The target is a molecular chaperone from Bacilli.

Target sequence: MKINITKLGLRKKSAEVKTTVGVVEKAQNLQIQLLKSDAVDFTNDDPLAVLETQKKMVQGLLQFMIDIFKLSDKEVEKIKSTLDFTDFQNFMAYVLFRFQGMSDEDWETVTKQQTEESADPKESN

Starting nanobody sequence (both chains are numbered sequentially): EVQLVESGGGLVQPGGSLRLSCAASGFTLRLYPMSWVRQAPGKGLEWIGRIAFQDITIYNPSLESLVTISRDNSKNTLYLQMNSLRAEDTATYYCARPRDPFNLVGGGAFRYWGQGTTVTVSS

Predicted structure:
């Protein structure tokens, strides 16, 4: 599977990722943790438990990115020091979206929708 | 324009079943995670569950045995099946969509809500 990695600010603009059983399992485990994190955020009144869950999710996303793109320690440090956190979140959303079987075309549809909603925000319903 | 319209609420006897619908317009339902949320009279919001792309679902553990979330992407419609209904399930039921399809960190803020459909469970 070919993934656009331009947003990482590395020399490579794309990475070929083998969709082995192990890589697919890692992606699925992250998606399950994202869904569980939403449940914790909604059903748990303990702010420390919510923060700890969110911190673990960020660490998991970062480790997944390192593993699937086979990033060197030097590349990881460059990304950590230069990539805005919002851009990191958006990039990882794109990566997981692709691992869910969605296309780059589907991602373009979603991003166009987001741009339209931001450019012409509706009053609260 | 993004719109969500719930339907299928009404009066049902304890032990009964009900299927709610949420008609979505102004976006492609398949590409977004969707949630069901309910509010009992005089109570706060209670999250029921979420369906993500490829129809992966997760539920509030307290409701998991009673509910099933599904969708028909060809009709752009989300469903909530409820079984073995109890008086405590009396509430207004909402479908909701986040602003961003992937808020990976932070609480899931729902930007778009329907008007709600009311379910009353009474003998």

Every structure and outcome here is a computed prediction, not an experimental measurement.

Q: Would ordering Q54D give a better binder?

A: No, an equivalent one is predicted. The binder's Gln54 hydrogen-bonds to the backbone of target Gln100, whereas Asp54 simply rests against that residue. The bond appears dispensable, and the starting nanobody remains the working design.

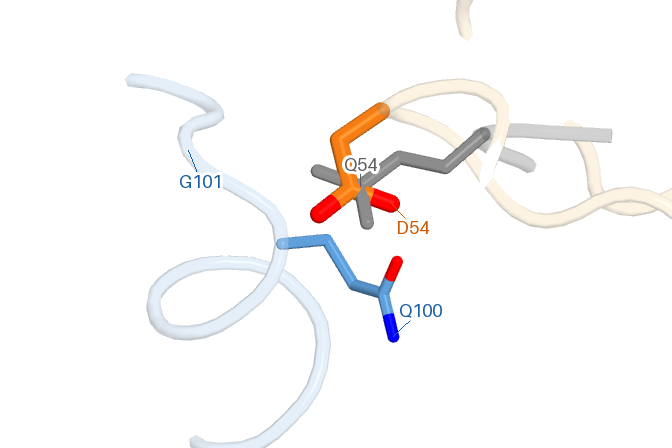
Q54D beside target Gln100 and Gly101, with the old side chain gray, the new one orange and target residues blue. These views use one predicted model apiece and draw its polar contacts as dashes; only those that persist from model to model count as bonds in the text.

Q: If R111K were made, would binding be stronger or weaker?

A: Neither; predicted binding is comparable. The binder's Arg111 grazes target Lys122, while Lys111 keeps the positive charge and hydrogen-bonds to the backbone of target Glu117. Arginine stays.

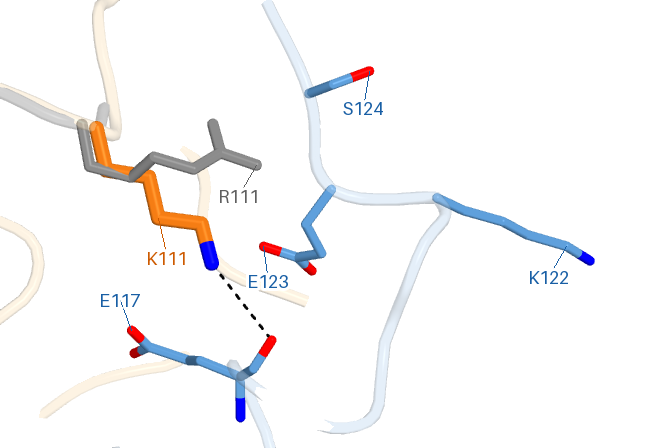
R111K near target Glu117, Lys122 and Glu123.

Q: Are F27H, R30S, L31E and R111Y worth making together?

A: Probably not; binding is predicted to fall sharply. Beforehand, binder Phe27 lies against target Gln113, binder Arg30 pairs with target Asp106, and binder Leu31 sits among target Phe97, Met102, Asp106, Thr109 and Val110. Glutamate plausibly suits this greasy, acidic patch poorly, but the variant cannot be placed reliably and no single swap can be blamed. All are dropped.

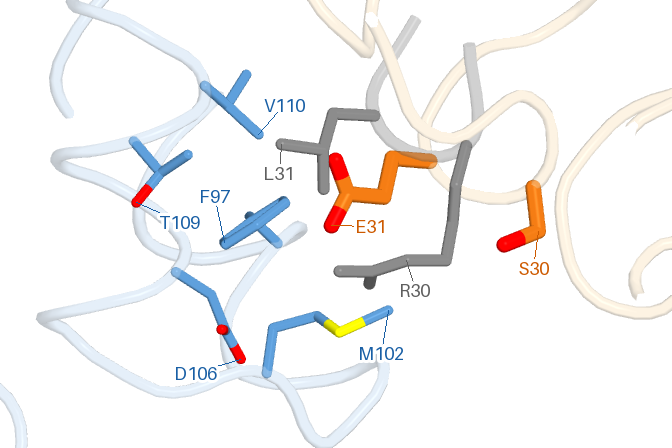
L31E and R30S near target Phe97, Met102, Asp106 and Val110.

Q: Does G107M sacrifice binding strength?

A: No, predicted strength is preserved. The binder's Gly107 only brushes target Asp41 and Gln54. Methionine settles against that aspartate, an unrewarding partner for a nonpolar side chain, and is not kept.

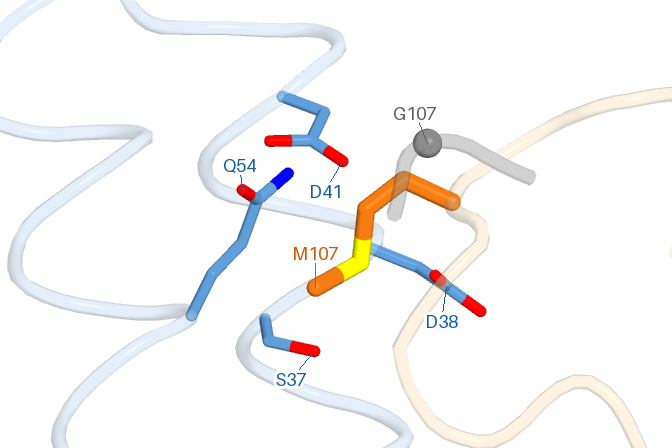
G107M beside target Asp41 and Gln54.

Q: Up, down or flat: binding after I56L, I58V, V105L and G107Y?

A: Up, by prediction. Binder Val105 touches target Gln54 and Gln89; the longer Leu105 reaches target Met57 and Phe85 while keeping Gln89, and binder Tyr107 now covers target Gln54. Binder Val58 retains target Leu35 and Lys36, though binder Leu56 loses Leu35. Added hydrophobic burial may explain the gain, but the credit belongs to the group. All four enter the working design.

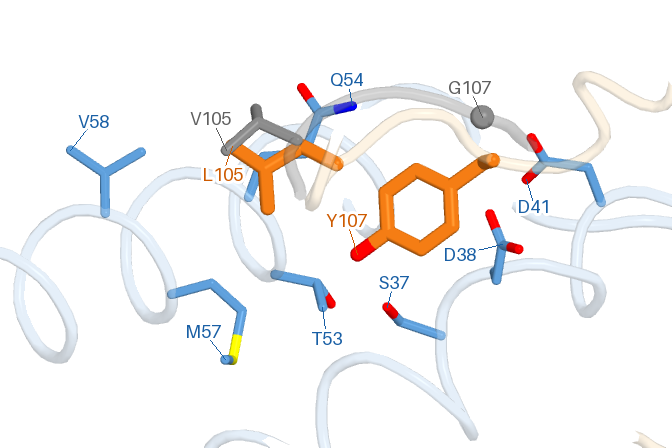
V105L and G107Y near target Asp41, Gln54 and Met57.

Q: Would ordering L31M improve on the working design?

A: No, a far worse binder is predicted. The binder's Leu31 fits against target Asp106, Thr109 and Val110; with methionine, no dependable bound arrangement emerges. Both side chains are hydrophobic, so shape or flexibility may matter here. Leucine stays.

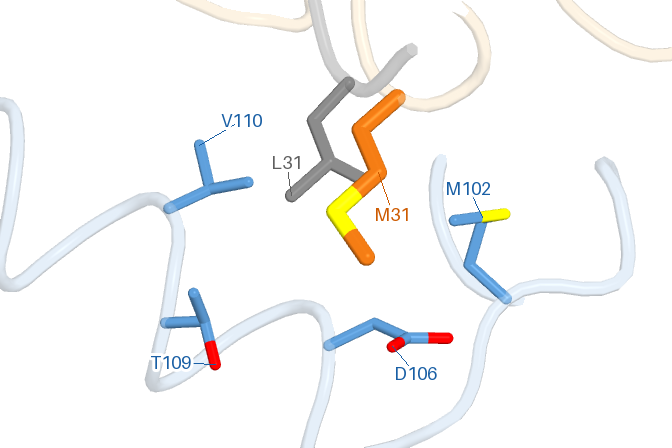
L31M near target Asp106, Thr109 and Val110.

Q: With L31F, N103S, L105F and Y107R, would the binder be stronger or weaker?

A: Neither; the prediction is comparable, although the binder shifts position. Its Phe31 contacts target Phe97, Met102, Asp106 and Val110, so leucine is not the only workable residue there. Its Phe105 trades target Met57 for Gln54 and Val58, and its Arg107 hydrogen-bonds to the backbone of target Asp41. Some packing against target Gln113 and Leu35 is lost, perhaps offsetting these additions. Nothing is carried forward.

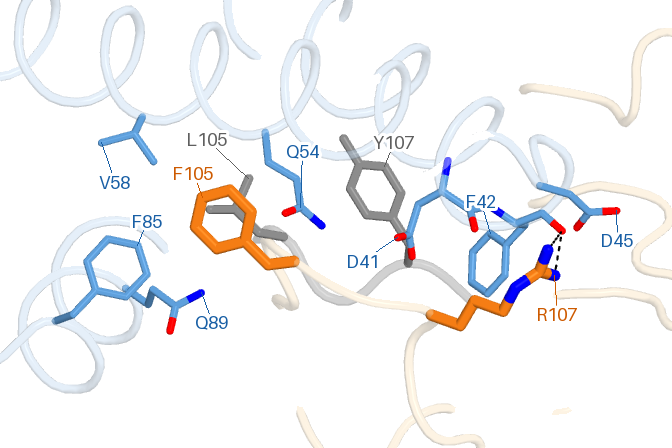
L105F and Y107R near target Asp41, Val58 and Phe85.

Q: Is F110K worth making?

A: Probably, yes; a large gain in binding is predicted. The binder's Phe110 leans on target Phe42, whereas Lys110 lies against target Asn125. Elsewhere, binder Ser35 and Trp47 gain hydrogen bonds to target Asp38, and the backbone of binder Leu104 gains one to target Gln89, while binder Gln54 loses its bond. Removing the ring may let the surfaces seat more closely. Lys110 joins the working design.

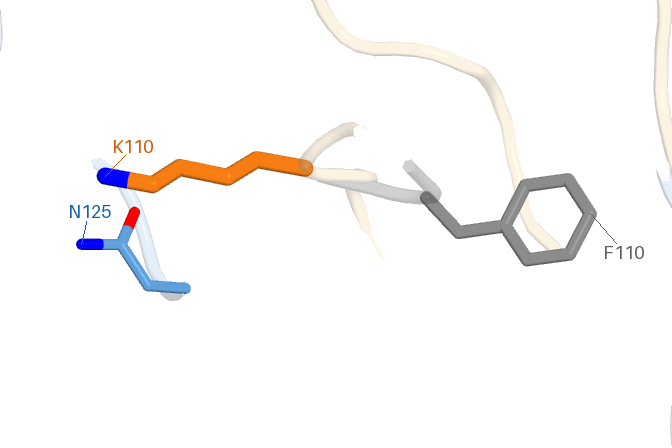
F110K beside target Asn125, with the old binder overlaid on the new pose.

Q: Does L105V give up binding strength?

A: No, modelled strength holds. The binder's smaller Val105 loses target Leu61 and Phe85 but keeps Met57, Val58 and a backbone hydrogen bond to Gln89. Either branched hydrophobic residue seems sufficient in this setting, and leucine stays.

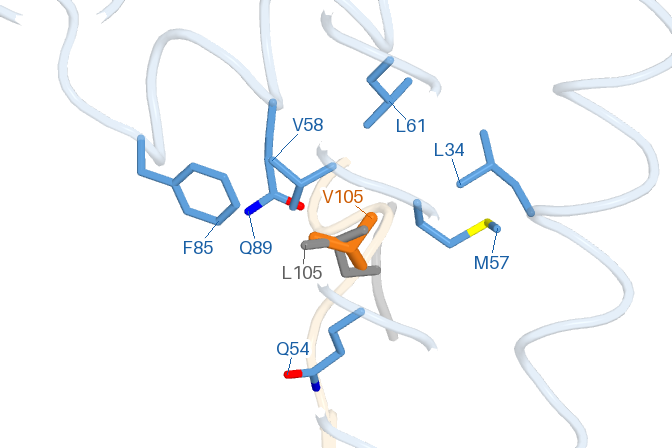
L105V among target Met57, Val58, Leu61 and Phe85.

Q: Does N103H send binding up, down or leave it flat?

A: Flat, as computed. Both asparagine and histidine only skim target Gln89, so there is apparently little to gain or lose. This round leaves the working design unchanged.

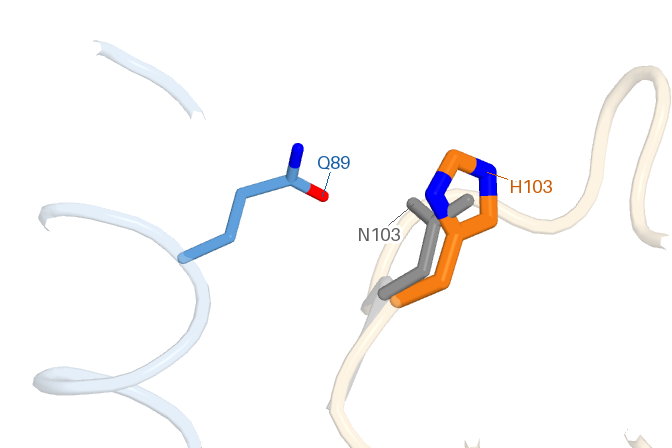
N103H beside target Gln89.

Q: Would ordering F53P give a better binder?

A: Yes, a better one is predicted. Proline touches target Gln100 and Met102, as phenylalanine does. Nearby, binder Gln54 gains packing against target Gln100 and binder Leu56 against target Ile32, though some contacts elsewhere disappear. The compact, rigid proline may help the binder's CDR2 loop fit this surface. It is carried forward.

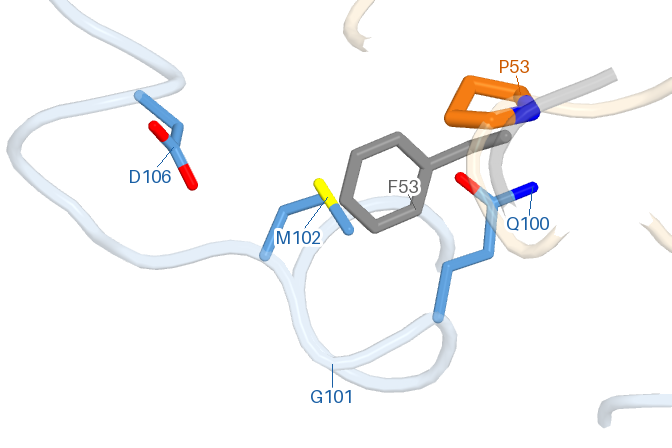
F53P beside target Gln100 and Met102.

Q: If G108R were made, would binding strengthen or weaken?

A: Neither, according to the prediction. Binder position 108 hydrogen-bonds to target Asp41 through its backbone, which both residues can do. The added charge finds no salt bridge, and glycine stays.

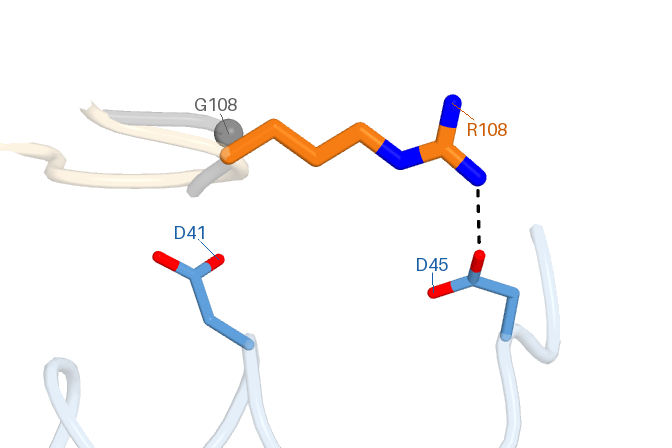
G108R near target Asp41 and Asp45.

Q: Is it worth combining R30S, Q54F, R111Y and Y112H?

A: Probably not; binding is expected to fall. Binder Ser30 loses the salt bridge to target Asp106. Binder Arg111 by now pairs with target Asp38 and Asp41, and tyrosine replaces those bridges with a hydrogen bond to Asp38. Binder His112 loses tyrosine's hydrogen bonds to target Glu117 and Glu123. Poorer pairing with acidic residues is a likely cause, though this round cannot separate the swaps. None is kept.

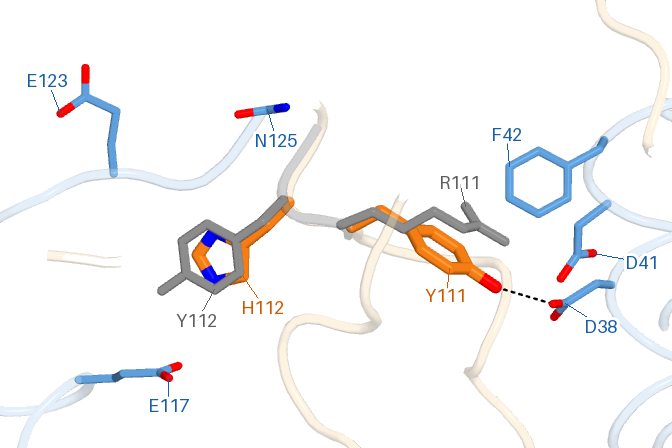
R111Y and Y112H near target Asp38, Asp41, Glu117 and Glu123.

Q: Does N103T cost binding strength?

A: No, it is predicted to be preserved. Threonine, like asparagine, makes only glancing contact with target Gln89, and also brushes Asn90. The position again looks tolerant, and asparagine stays.

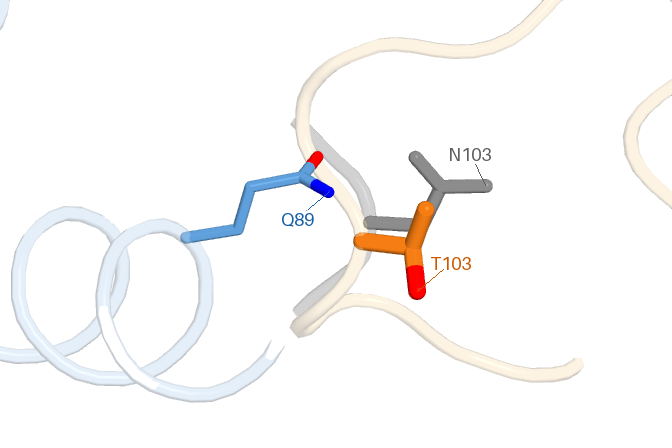
N103T beside target Gln89.

Q: Up, down or flat after F27K, L31R, P53S and D100E?

A: Far down, in the prediction. The binder shifts, and its Arg31 leaves target Asp106 and Thr109 for Trp107 and Gln114, keeping Val110. Its Ser53 loses target Met102 and scarcely reaches Gln100. Replacing nonpolar side chains with charged or polar ones may unsettle this region, though their separate effects are unknown. All are dropped.

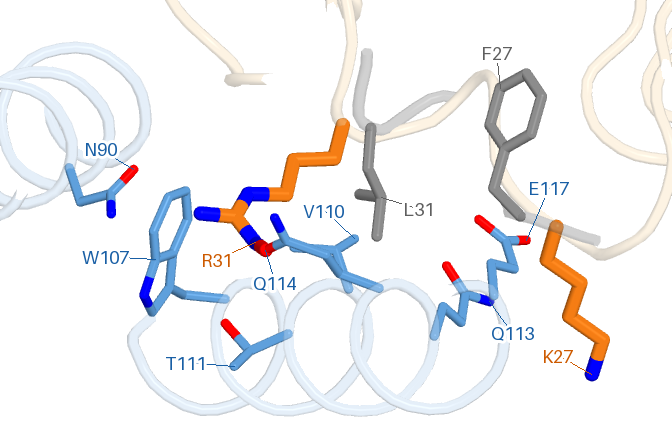
L31R and F27K near target Trp107, Val110, Gln113 and Gln114, with the old binder overlaid on the new pose.

Q: Would ordering R111D give a better binder?

A: No, a worse one is predicted. The binder's Arg111 forms salt bridges with target Asp38 and Asp41 and rests on Phe42. Aspartate removes those bridges and puts a negative charge beside target Asp38, so repulsion probably adds to the lost attraction. Arginine stays.

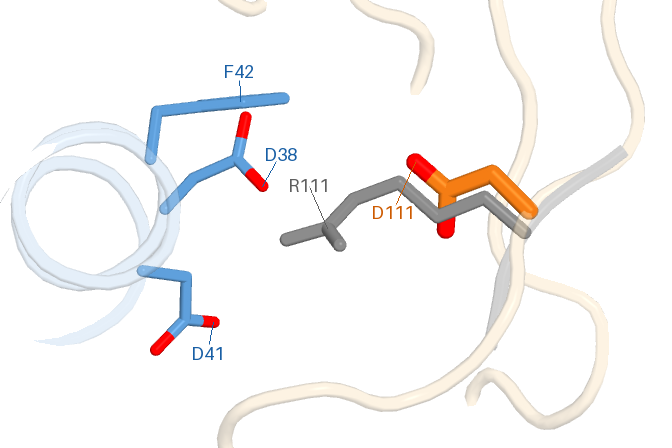
R111D near target Asp38, Asp41 and Phe42.

The best design in this ranked series carries F53P, I56L, I58V, V105L, G107Y and F110K, and is predicted to bind far better than the start.

Final sequence: EVQLVESGGGLVQPGGSLRLSCAASGFTLRLYPMSWVRQAPGKGLEWIGRIAPQDLTVYNPSLESLVTISRDNSKNTLYLQMNSLRAEDTATYYCARPRDPFNLLGYGAKRYWGQGTTVTVSS

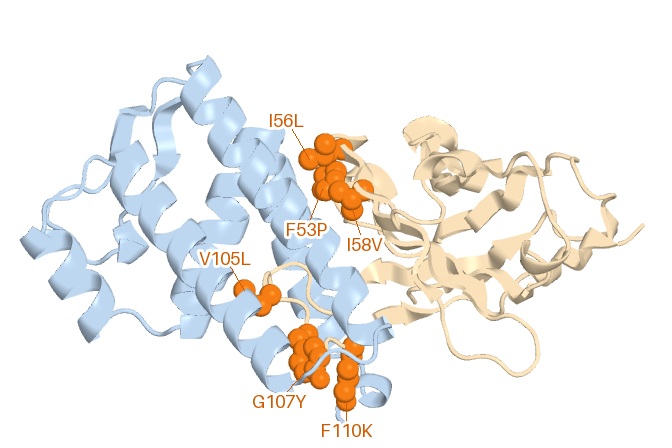
The final complex, with the target pale blue, the binder pale orange and side chains that differ from the start as orange spheres.

The predictions favor a binder that complements this target's acidic residues. Binder Arg30, Arg50, Arg97 and Arg111 form salt bridges, while binder Ser35, Trp47 and Tyr112 supply hydrogen bonds. Among these, only position 111 is tested alone, and it favors a positive charge over a negative one.

They also favor well-fitted nonpolar side chains: binder Leu31 against target Val110, binder Phe102 and Leu104 (both unvaried) around target Ala93, and leucine or valine at binder position 105 against target Met57 and Val58. The clearest individual gains come from replacing phenylalanine with proline at binder position 53 and with lysine at 110. Binder positions 54, 103, 107 and 108 tolerate the single swaps tried. Avoid methionine at binder position 31 and aspartate at 111, and be wary of combinations that put a charge at 31 or strip away partners for the target's acidic residues.